Interviewer: The target is a bacterial nucleoside phosphorylase domain-containing protein, possibly just one domain of it: MNNPLLVCALEDEFSLKGSNYDLLYTGVGKVNAAIHLTEYLFKKGRPEYIINYGTAGSKKVNVFSLVDCTKFIQRDMDVSELGFERYETPFEGELSKKIDFSTFEKNPLNDLLTCATGDSFLASDSSHAGDVVDMESYALAKVCLKFDIPFIAFKYISDSADKDASIDWKANLRKGQKLFKKSVLDSLELF

The starting design is a 63-residue minibinder: SLDVANMTLEQIVEAFGGDEMDFLYYHTRNPELAGDMTEADYVELFRLFDEAEAAREAAEAQQ

Predicted starting complex, target first:
């Protein structure tokens, strides 16, 4: 059985190397995420499970928090002018709106939130049905669903671009990495 | 349970033994306890946690 795979968009989000997982950087956005994960799976085989880690925005979850997402929607899919529901991908049947991995085993946080993925940077917009927003997770989840691989995303809420703050962005990313290692990687014995 | 809403920033650091990651884990799990903390409050809180870590490291180096 292959090692679990940790998937991140950018090295700046996570760069620690543990001994019990493989690491893939996909680049930013749904297209890069889907292409690079699919390519990895064809070249390297099927990992036992796939974990996504990255930063995200939210109006519901406090900044400096680490949560898990097991449900995924496309926040930028809107064909409602043609009679489809918002977030519905036409012609996809039962999986047209939401992908659900809430039965993921050994989830150390058990928040079971919904991540709303889109290719626009959207730190705190409340016009979507998700609990947090990012730019990759839905694409990764859809690839995992296609390949029948267990999937979960862990999101560090970094949406603090308020002008009143002087928090160093790189220092904040390092806090997220440390919290993810302590809360998730160590708990799953992956580091 | 801790009453973080009624604590000073220094009291928060002391309650978590100066361990920032323990605080952040608790903070995530107890979202209503963030209260009215501003971003400036978080900046100062993280500075106090950094001071506590530095003091702990200095004490350990003397052993």
């Amino acid at each position: 059985m292959n090692n679990p795979l940790l998937v991140c968009a950018l090295e700046d989000e996570f760069s620690l190397k543990g001994s019990n997982y493989d690491l893939l950087y996909t680049g930013v956005g749904k297209v890069n995420a889907a292409i690079h994960l699919t390519e990895y799976l064809f070249k390297k085989g099927r990992p036992e499970y796939i974990i996504n880690y990255g930063t995200a925005g939210s109006k519901k979850v406090n900044v400096f928090s680490l949560v898990d997402c097991t449900k995924f929607i496309q926040r930028d899919m809107d064909v409602s002018e043609l009679g489809f529901e918002r977030y519905e991908t036409p012609f996809e049947g039962e999986l047209s709106k939401k992908i659900d991995f809430s039965t993921f085993e050994k989830n150390p946080l058990n928040d079971l939130l919904t991540c709303a993925t889109g290719d626009s940077f959207l730190a705190s917009d409340s016009s979507h049905a998700g609990d947090v927003v990012d730019m990759e997770s839905y694409a990764l989840a859809k690839v995992c669903l296609k390949f029948d691989i267990p999937f979960i995303a862990f999101k560090y809420i970094s949406d603090s671009a308020d002008k009143d703050a002087s928090i160093d962005w790189k220092a904040n990313l390092r806090k997220g990495q440390k919290l993810f290692k302590k809360s998730v990687l160590d708990s799953l014995e992956l580091f | 349970s801790l009453d973080v809403a009624n604590m000073t920033l220094e009291q928060i650091v002391e309650a978590f033994g100066g361990d920032e990651m323990d605080f952040l884990y608790y903070h995530t799990r107890n979202p209503e306890l963030a209260g009215d903390m501003t971003e400036a409050d978080y900046v100062e809180l993280f500075r106090l946690f950094d001071e506590a870590e530095a003091a702990r490291e200095a004490a350990e180096a003397q052993q």

How does it sit?

Designer: All structures and binding effects here come from computation, not measurement. The binder's second helix lies against the target's Ser65 and Leu66, on a strand, and along a target helix bearing Lys175, Lys178, Leu179 and Lys182. The binder's third helix covers the target's Phe64 and Ile167.

Interviewer: Estimate whether phenylalanine in place of the binder's Leu24, with leucine in place of Phe46, improves, impairs or maintains binding.

Designer: It likely impairs binding severely. Leu24 originally rests against the target's Leu179, and Phe46 against its Phe64 and Lys175. The variant cannot be placed reliably on the target, and neither replacement can be blamed alone.

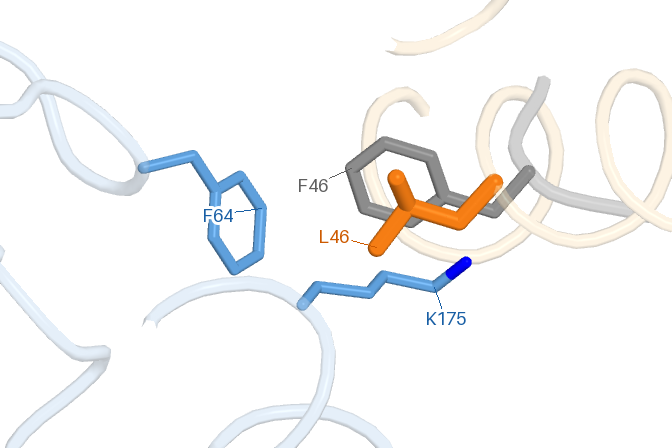
Leucine (orange) in place of the binder's Phe46 (gray), with target Phe64 and Lys175 (blue). Each close-up shows one of several predicted models, with close polar atoms joined by dashes; the text goes by what most predictions agree on, which may be fewer bonds.

Interviewer: Does serine in place of Tyr42 make a poorer binder than the running best, the starting design?

Designer: Yes, a poorer one is predicted. Serine still touches the target's Phe64, but presumably covers that ring less well than tyrosine does.

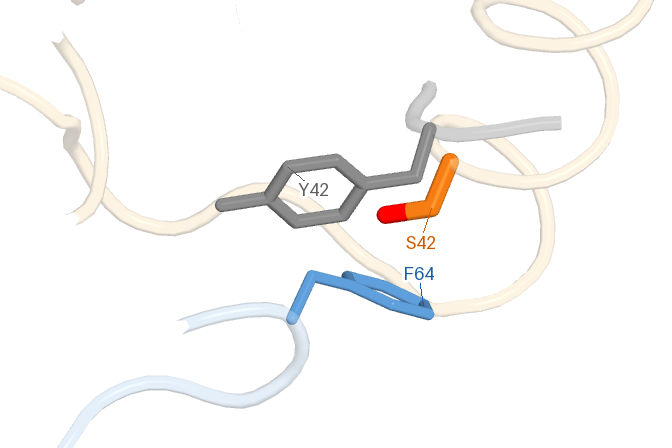
Serine in place of Tyr42, beside target Phe64.

Interviewer: Is the binder improved by leucine in place of Thr28?

Designer: It appears not; predicted binding worsens greatly. Threonine nestles against the target's Ser65 and Leu66 and hydrogen-bonds to the Leu66 backbone. With leucine, no dependable arrangement emerges. It is larger and has no hydroxyl, which probably suits a spot so near the strand badly.

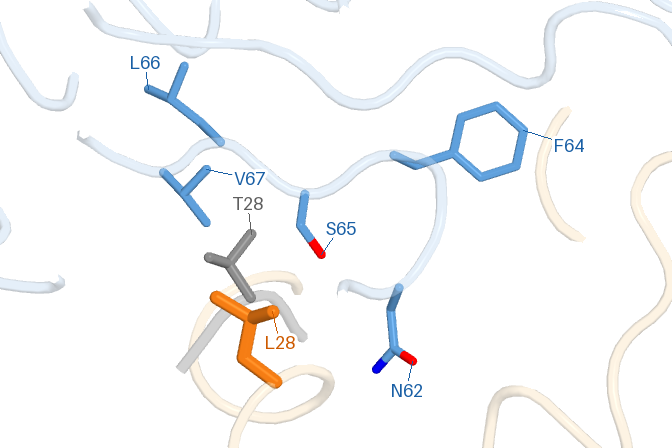
Leucine in place of Thr28, near target Phe64, Ser65 and Leu66.

Interviewer: Does valine in place of Phe46 hurt binding?

Designer: Yes, it is predicted to hurt. Valine still meets the target's Phe64 but no longer reaches its Lys175. Elsewhere, contacts are both gained and lost, with the binder's Pro31 giving up a backbone hydrogen bond to target Asn62. I infer that the large ring spans a space valine cannot fill.

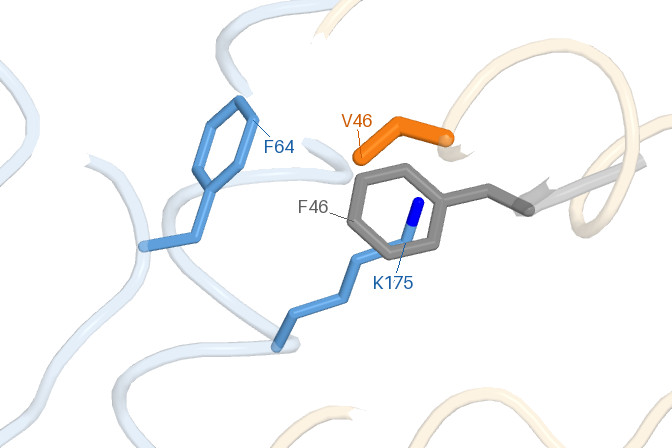
Valine in place of Phe46, with target Phe64 and Lys175.

Interviewer: My colleague thinks leucine in place of Pro31 binds more poorly than the running best. What is your opinion?

Designer: I expect comparable binding. This loop position keeps its hydrogen bond to target Asn62, which uses the binder's backbone and so need not depend on proline. Leucine adds contact with target Val61, to no evident benefit, and proline stays.

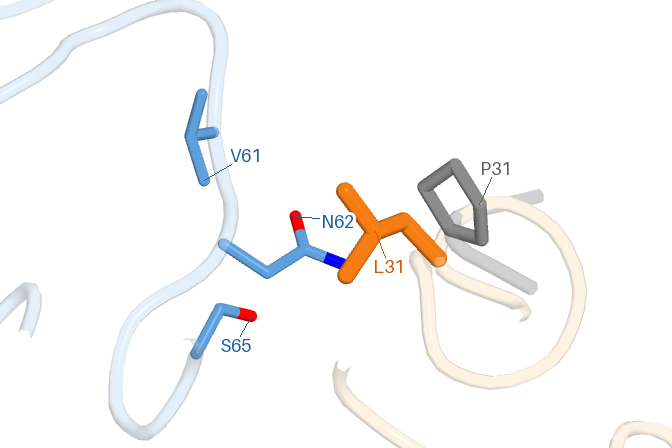
Leucine in place of Pro31, near target Val61, Asn62 and Ser65.

Interviewer: Will the target be bound less tightly with threonine in place of Met21?

Designer: No, far more tightly, by prediction, and this becomes the running best. Methionine lies against the target's Lys178, Leu179 and Lys182, while threonine keeps only the lysines. The binder's Leu24 now reaches target Lys175, and its Tyr25 reaches target Lys182. Perhaps a shorter, more polar side chain lets the helices settle together, though the contacts hardly explain so large a gain.

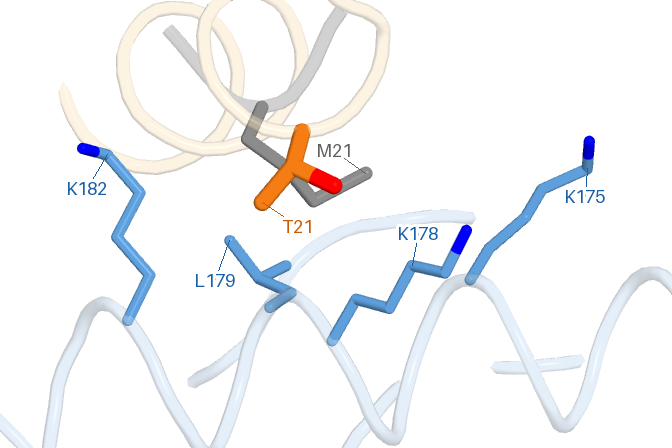
Threonine in place of Met21, with target Lys175, Lys178, Leu179 and Lys182.

Interviewer: What is your estimate for valine in place of Leu24?

Designer: It likely impairs binding greatly. Leucine touches the target's Lys175 and Leu179, whereas the valine variant has no trustworthy placement. Valine is shorter and less comfortable in a helix, and either could matter.

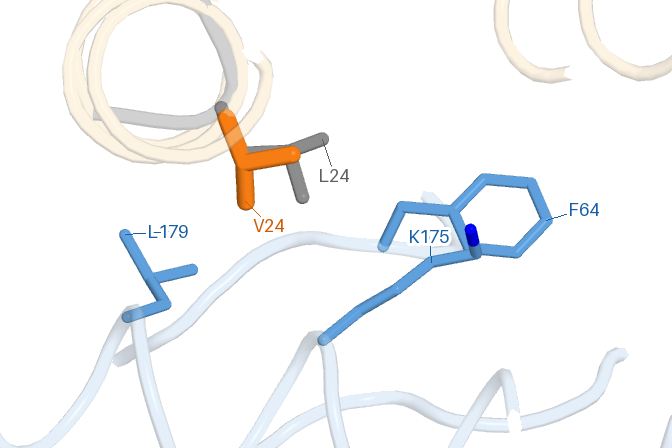
Valine in place of Leu24, overlaid on the earlier design's pose, with target Phe64, Lys175 and Leu179.

Interviewer: Is the variant with lysine in place of Arg29 a poorer binder than the running best?

Designer: No, it is modelled as equivalent. Arginine hydrogen-bonds to the backbone of target Leu66 and Leu109, leans on that Leu109 and forms a salt bridge with target Asp111. Lysine holds no lasting contact, so the contacts don't explain the tie, though it does keep the positive charge. Arginine stays.

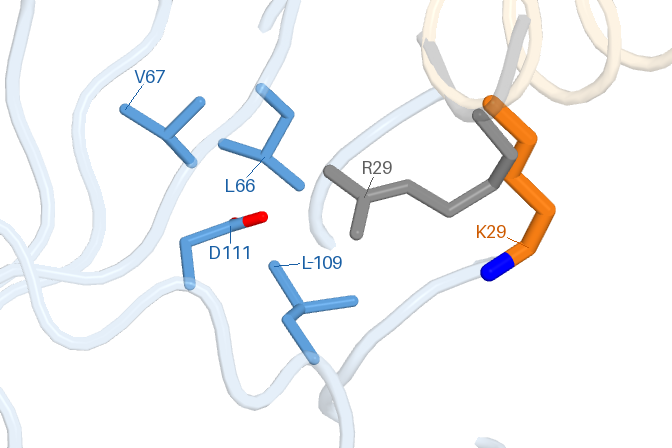
Lysine in place of Arg29, near target Leu66, Leu109 and Asp111.

Interviewer: Is the binder improved by tryptophan in place of Thr21 and phenylalanine in place of Thr28?

Designer: It appears not; computed binding is much worse, with no reliable docking. Bulky rings replace small side chains facing the target's lysines and its strand. Crowding at binder position 28 would fit the earlier leucine result, but this round doesn't separate the replacements.

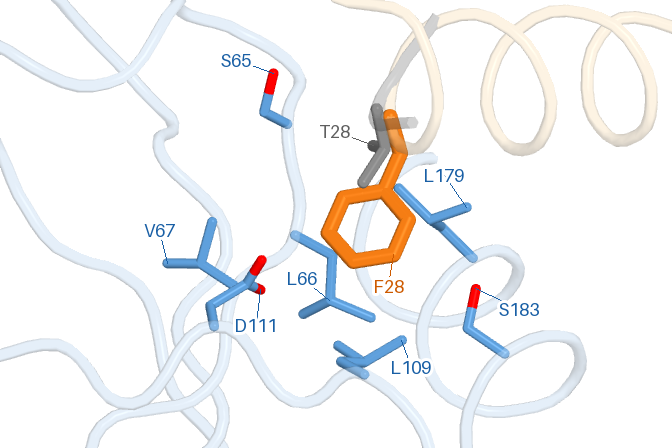
Phenylalanine in place of Thr28, overlaid on the earlier design's pose, near target Ser65, Leu66 and Leu179.

Interviewer: Does tryptophan in place of His27, with methionine in place of Thr28, hurt binding?

Designer: Yes, it is expected to hurt badly. Histidine touches the target's Phe64, while tryptophan finds no steady partner. Methionine extends to target Leu109 and Leu179 but loses the hydrogen bond to target Leu66, and the binder's Arg29 loses its bonds to the target backbone too. Extra nonpolar contact seems not to repay these losses.

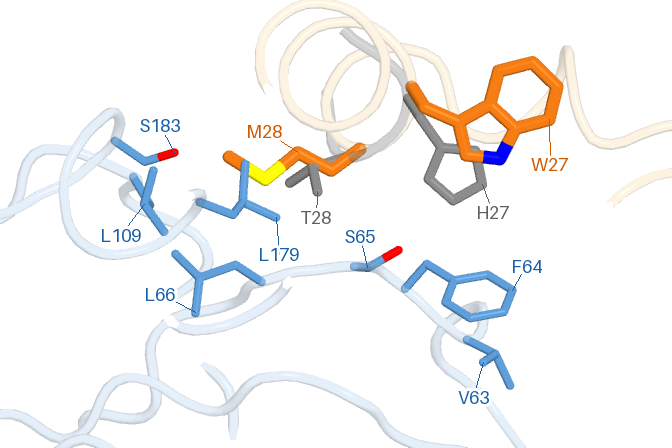
Methionine in place of Thr28 and tryptophan in place of His27, near target Phe64, Leu66, Leu109 and Leu179.

Interviewer: Is it true, as my colleague thinks, that serine in place of Thr28, with phenylalanine in place of Ala34, weakens binding?

Designer: No, predicted binding is stronger, and both join Thr21 in the running best. Serine keeps the hydrogen bond to target Leu66 and the contact with target Ser65, to which the binder's His27 now hydrogen-bonds. Phenylalanine only grazes target Asn62, where alanine rested, and the binder's Leu24 leaves target Lys175. A smaller hydroxyl-bearing residue may fit the strand better, but neither replacement can take sole credit.

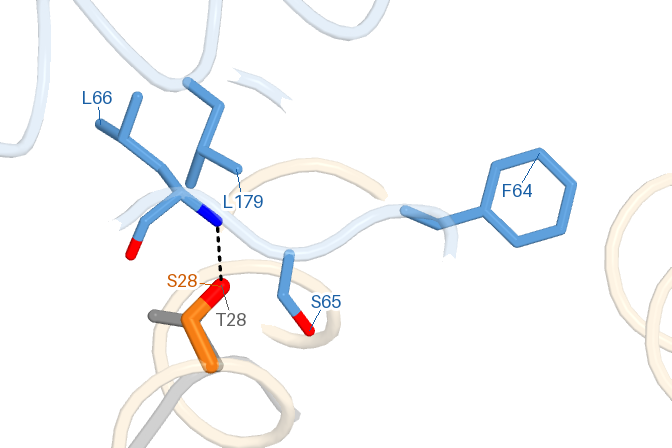
Serine in place of Thr28, with target Phe64, Ser65, Leu66 and Leu179.

Interviewer: Will the target be held less tightly with lysine in place of both Thr21 and Arg29?

Designer: Yes, far less tightly in the prediction, with no convincing bound arrangement. Lysine at binder position 29 was tolerated earlier, so I suspect repulsion between the new Lys21 and the target's Lys178 and Lys182. That replacement is not isolated, however.

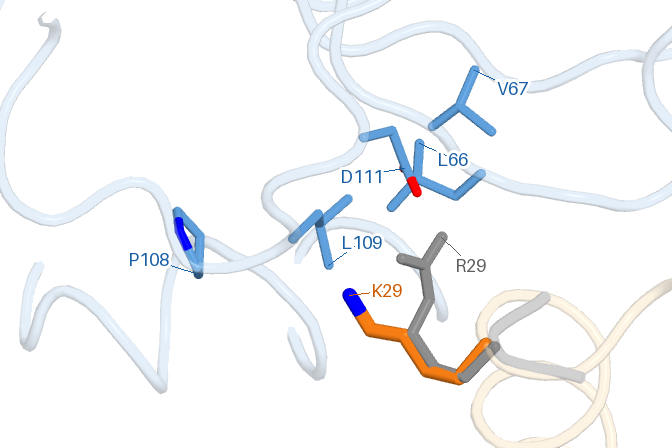
Lysine in place of Arg29, overlaid on the earlier design's pose, near target Leu66, Leu109 and Asp111.

Interviewer: Estimate the effect of histidine in place of Arg29.

Designer: It likely impairs binding. Histidine merely brushes target Leu109, without arginine's backbone bonds or salt bridge, and the binder's His27 loses its bond to target Ser65. Since lysine was tolerated without steady contacts, the difference may be that histidine is mostly uncharged near the target's Asp111.

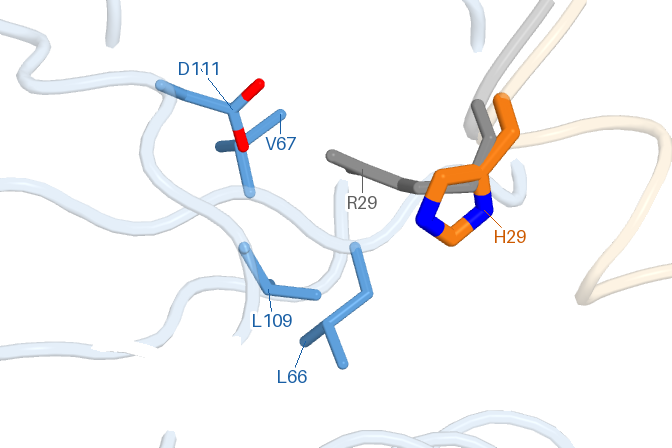
Histidine in place of Arg29, near target Leu66, Leu109 and Asp111.

Interviewer: Does proline in place of Arg29 give a poorer binder than the running best?

Designer: Yes, it is computed to be poorer. Arginine's contacts vanish, the binder's His27 parts from target Phe64 and Ser65, and its Pro31 loses the bond to target Asn62, although some new packing appears. Proline lacks both the charge and a backbone amide hydrogen, so it may also distort the end of the helix.

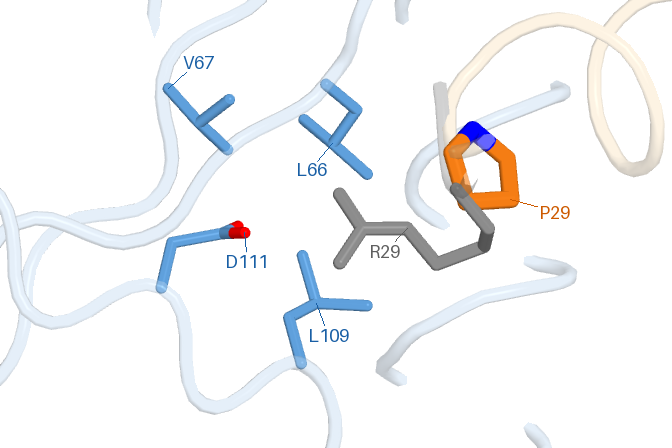
Proline in place of Arg29, near target Leu66, Leu109 and Asp111.

Interviewer: Is the binder improved by tyrosine in place of Leu24?

Designer: It appears not; modelled binding worsens. Tyrosine keeps contact with target Leu179 and adds Phe64, but the binder's His27 shifts from that ring toward target Asn62 and Ser65. The larger side chain may be displacing its neighbour.

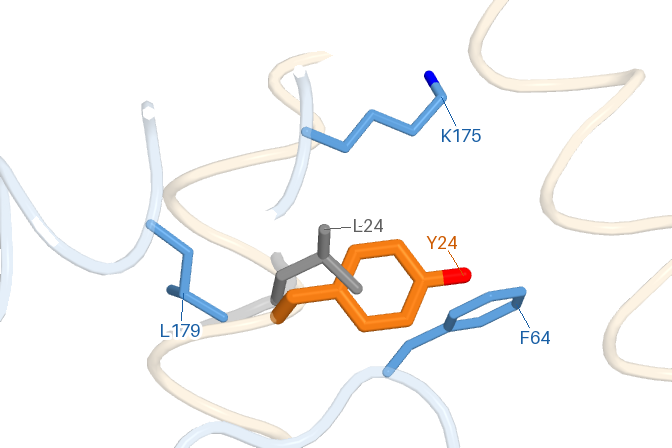
Tyrosine in place of Leu24, with target Phe64, Lys175 and Leu179.

Interviewer: Does tyrosine in place of Glu20 hurt binding?

Designer: Yes, predicted binding suffers. Tyrosine still lies along target Lys175 but cannot form glutamate's salt bridge. The binder's Asp50 pairs with that lysine instead, apparently without making up the loss.

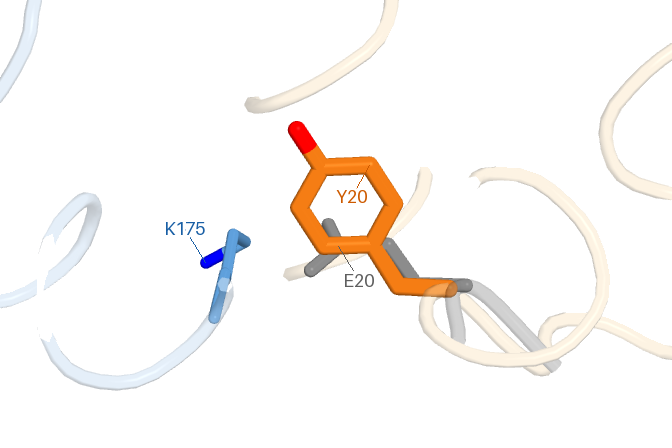
Tyrosine in place of Glu20, beside target Lys175.

Interviewer: My colleague expects poorer binding from isoleucine in place of Leu24 with arginine in place of His27. Do you agree?

Designer: Yes, it is predicted to be far poorer. Isoleucine touches the target's Phe64 and Lys175 as well as Leu179. Arginine stays against target Phe64 but trades the hydrogen bond with target Ser65 for one to the target's Val63 backbone, and the binder's Pro31 loses its bond to target Asn62. These shifts don't readily explain so large a drop, or show which replacement causes it.

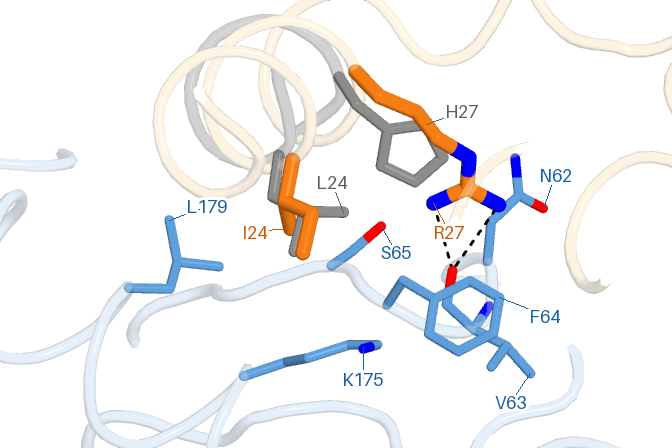
Arginine in place of His27 and isoleucine in place of Leu24, near target Val63, Phe64, Ser65 and Leu179.

Interviewer: Will the target be bound less tightly with arginine in place of Tyr25 and alanine in place of Val43?

Designer: No, about equally tightly, as modelled, and neither is kept. Tyrosine meets the target's Ser183, whereas arginine lies along its Leu179 and Lys182. Alanine scarcely reaches target Ser166 and Ile167, where valine sits snugly. Both positions may be tolerant, or a gain may cancel a loss.

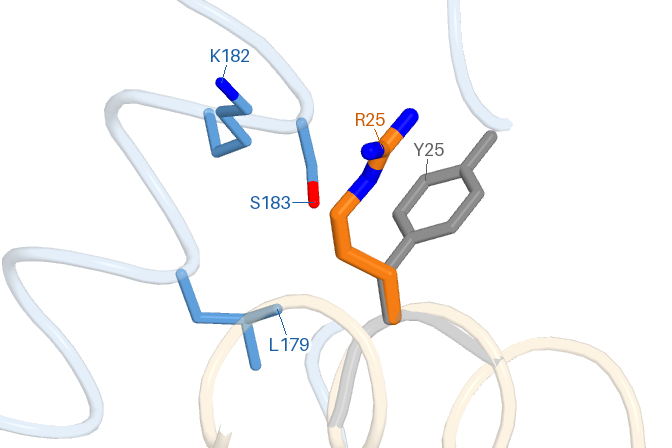
Arginine in place of Tyr25, with target Leu179, Lys182 and Ser183.

Interviewer: Which design is best overall?

Designer: The one with threonine in place of Met21, serine in place of Thr28 and phenylalanine in place of Ala34. Its interface is confidently modelled, and it is predicted to bind far better than the start: SLDVANMTLEQIVEAFGGDETDFLYYHSRNPELFGDMTEADYVELFRLFDEAEAAREAAEAQQ

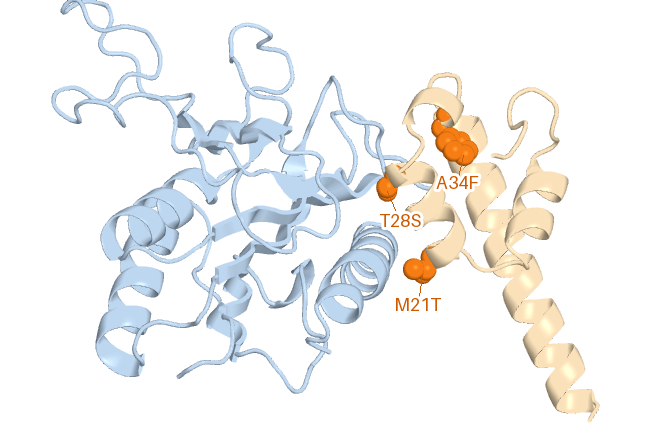
The final complex, with the target pale blue, the binder pale orange and side chains that differ from the start as orange spheres.

Interviewer: What does this target want from a binder?

Designer: The predictions favor a closely fitting second helix. Facing the target's lysine-rich helix, they favor glutamate at binder position 20, a small neutral threonine at 21 and leucine at 24, with the binder's Asp22 pairing with target Lys182. Along the target strand, they favor a small hydroxyl-bearing residue at binder position 28 to bond with the backbone, alongside histidine at 27 and a long, positive side chain at 29. On the third helix, they favor aromatic rings at 42 and 46 against the target's Phe64.

They disfavor shrinking those rings, adding bulk at 28, removing the charge at 20 or 29, and going shorter or aromatic at 24. Positive charge at 21 is suspect too. Touching more of the target is not enough, since several variants gain contacts and still lose predicted affinity.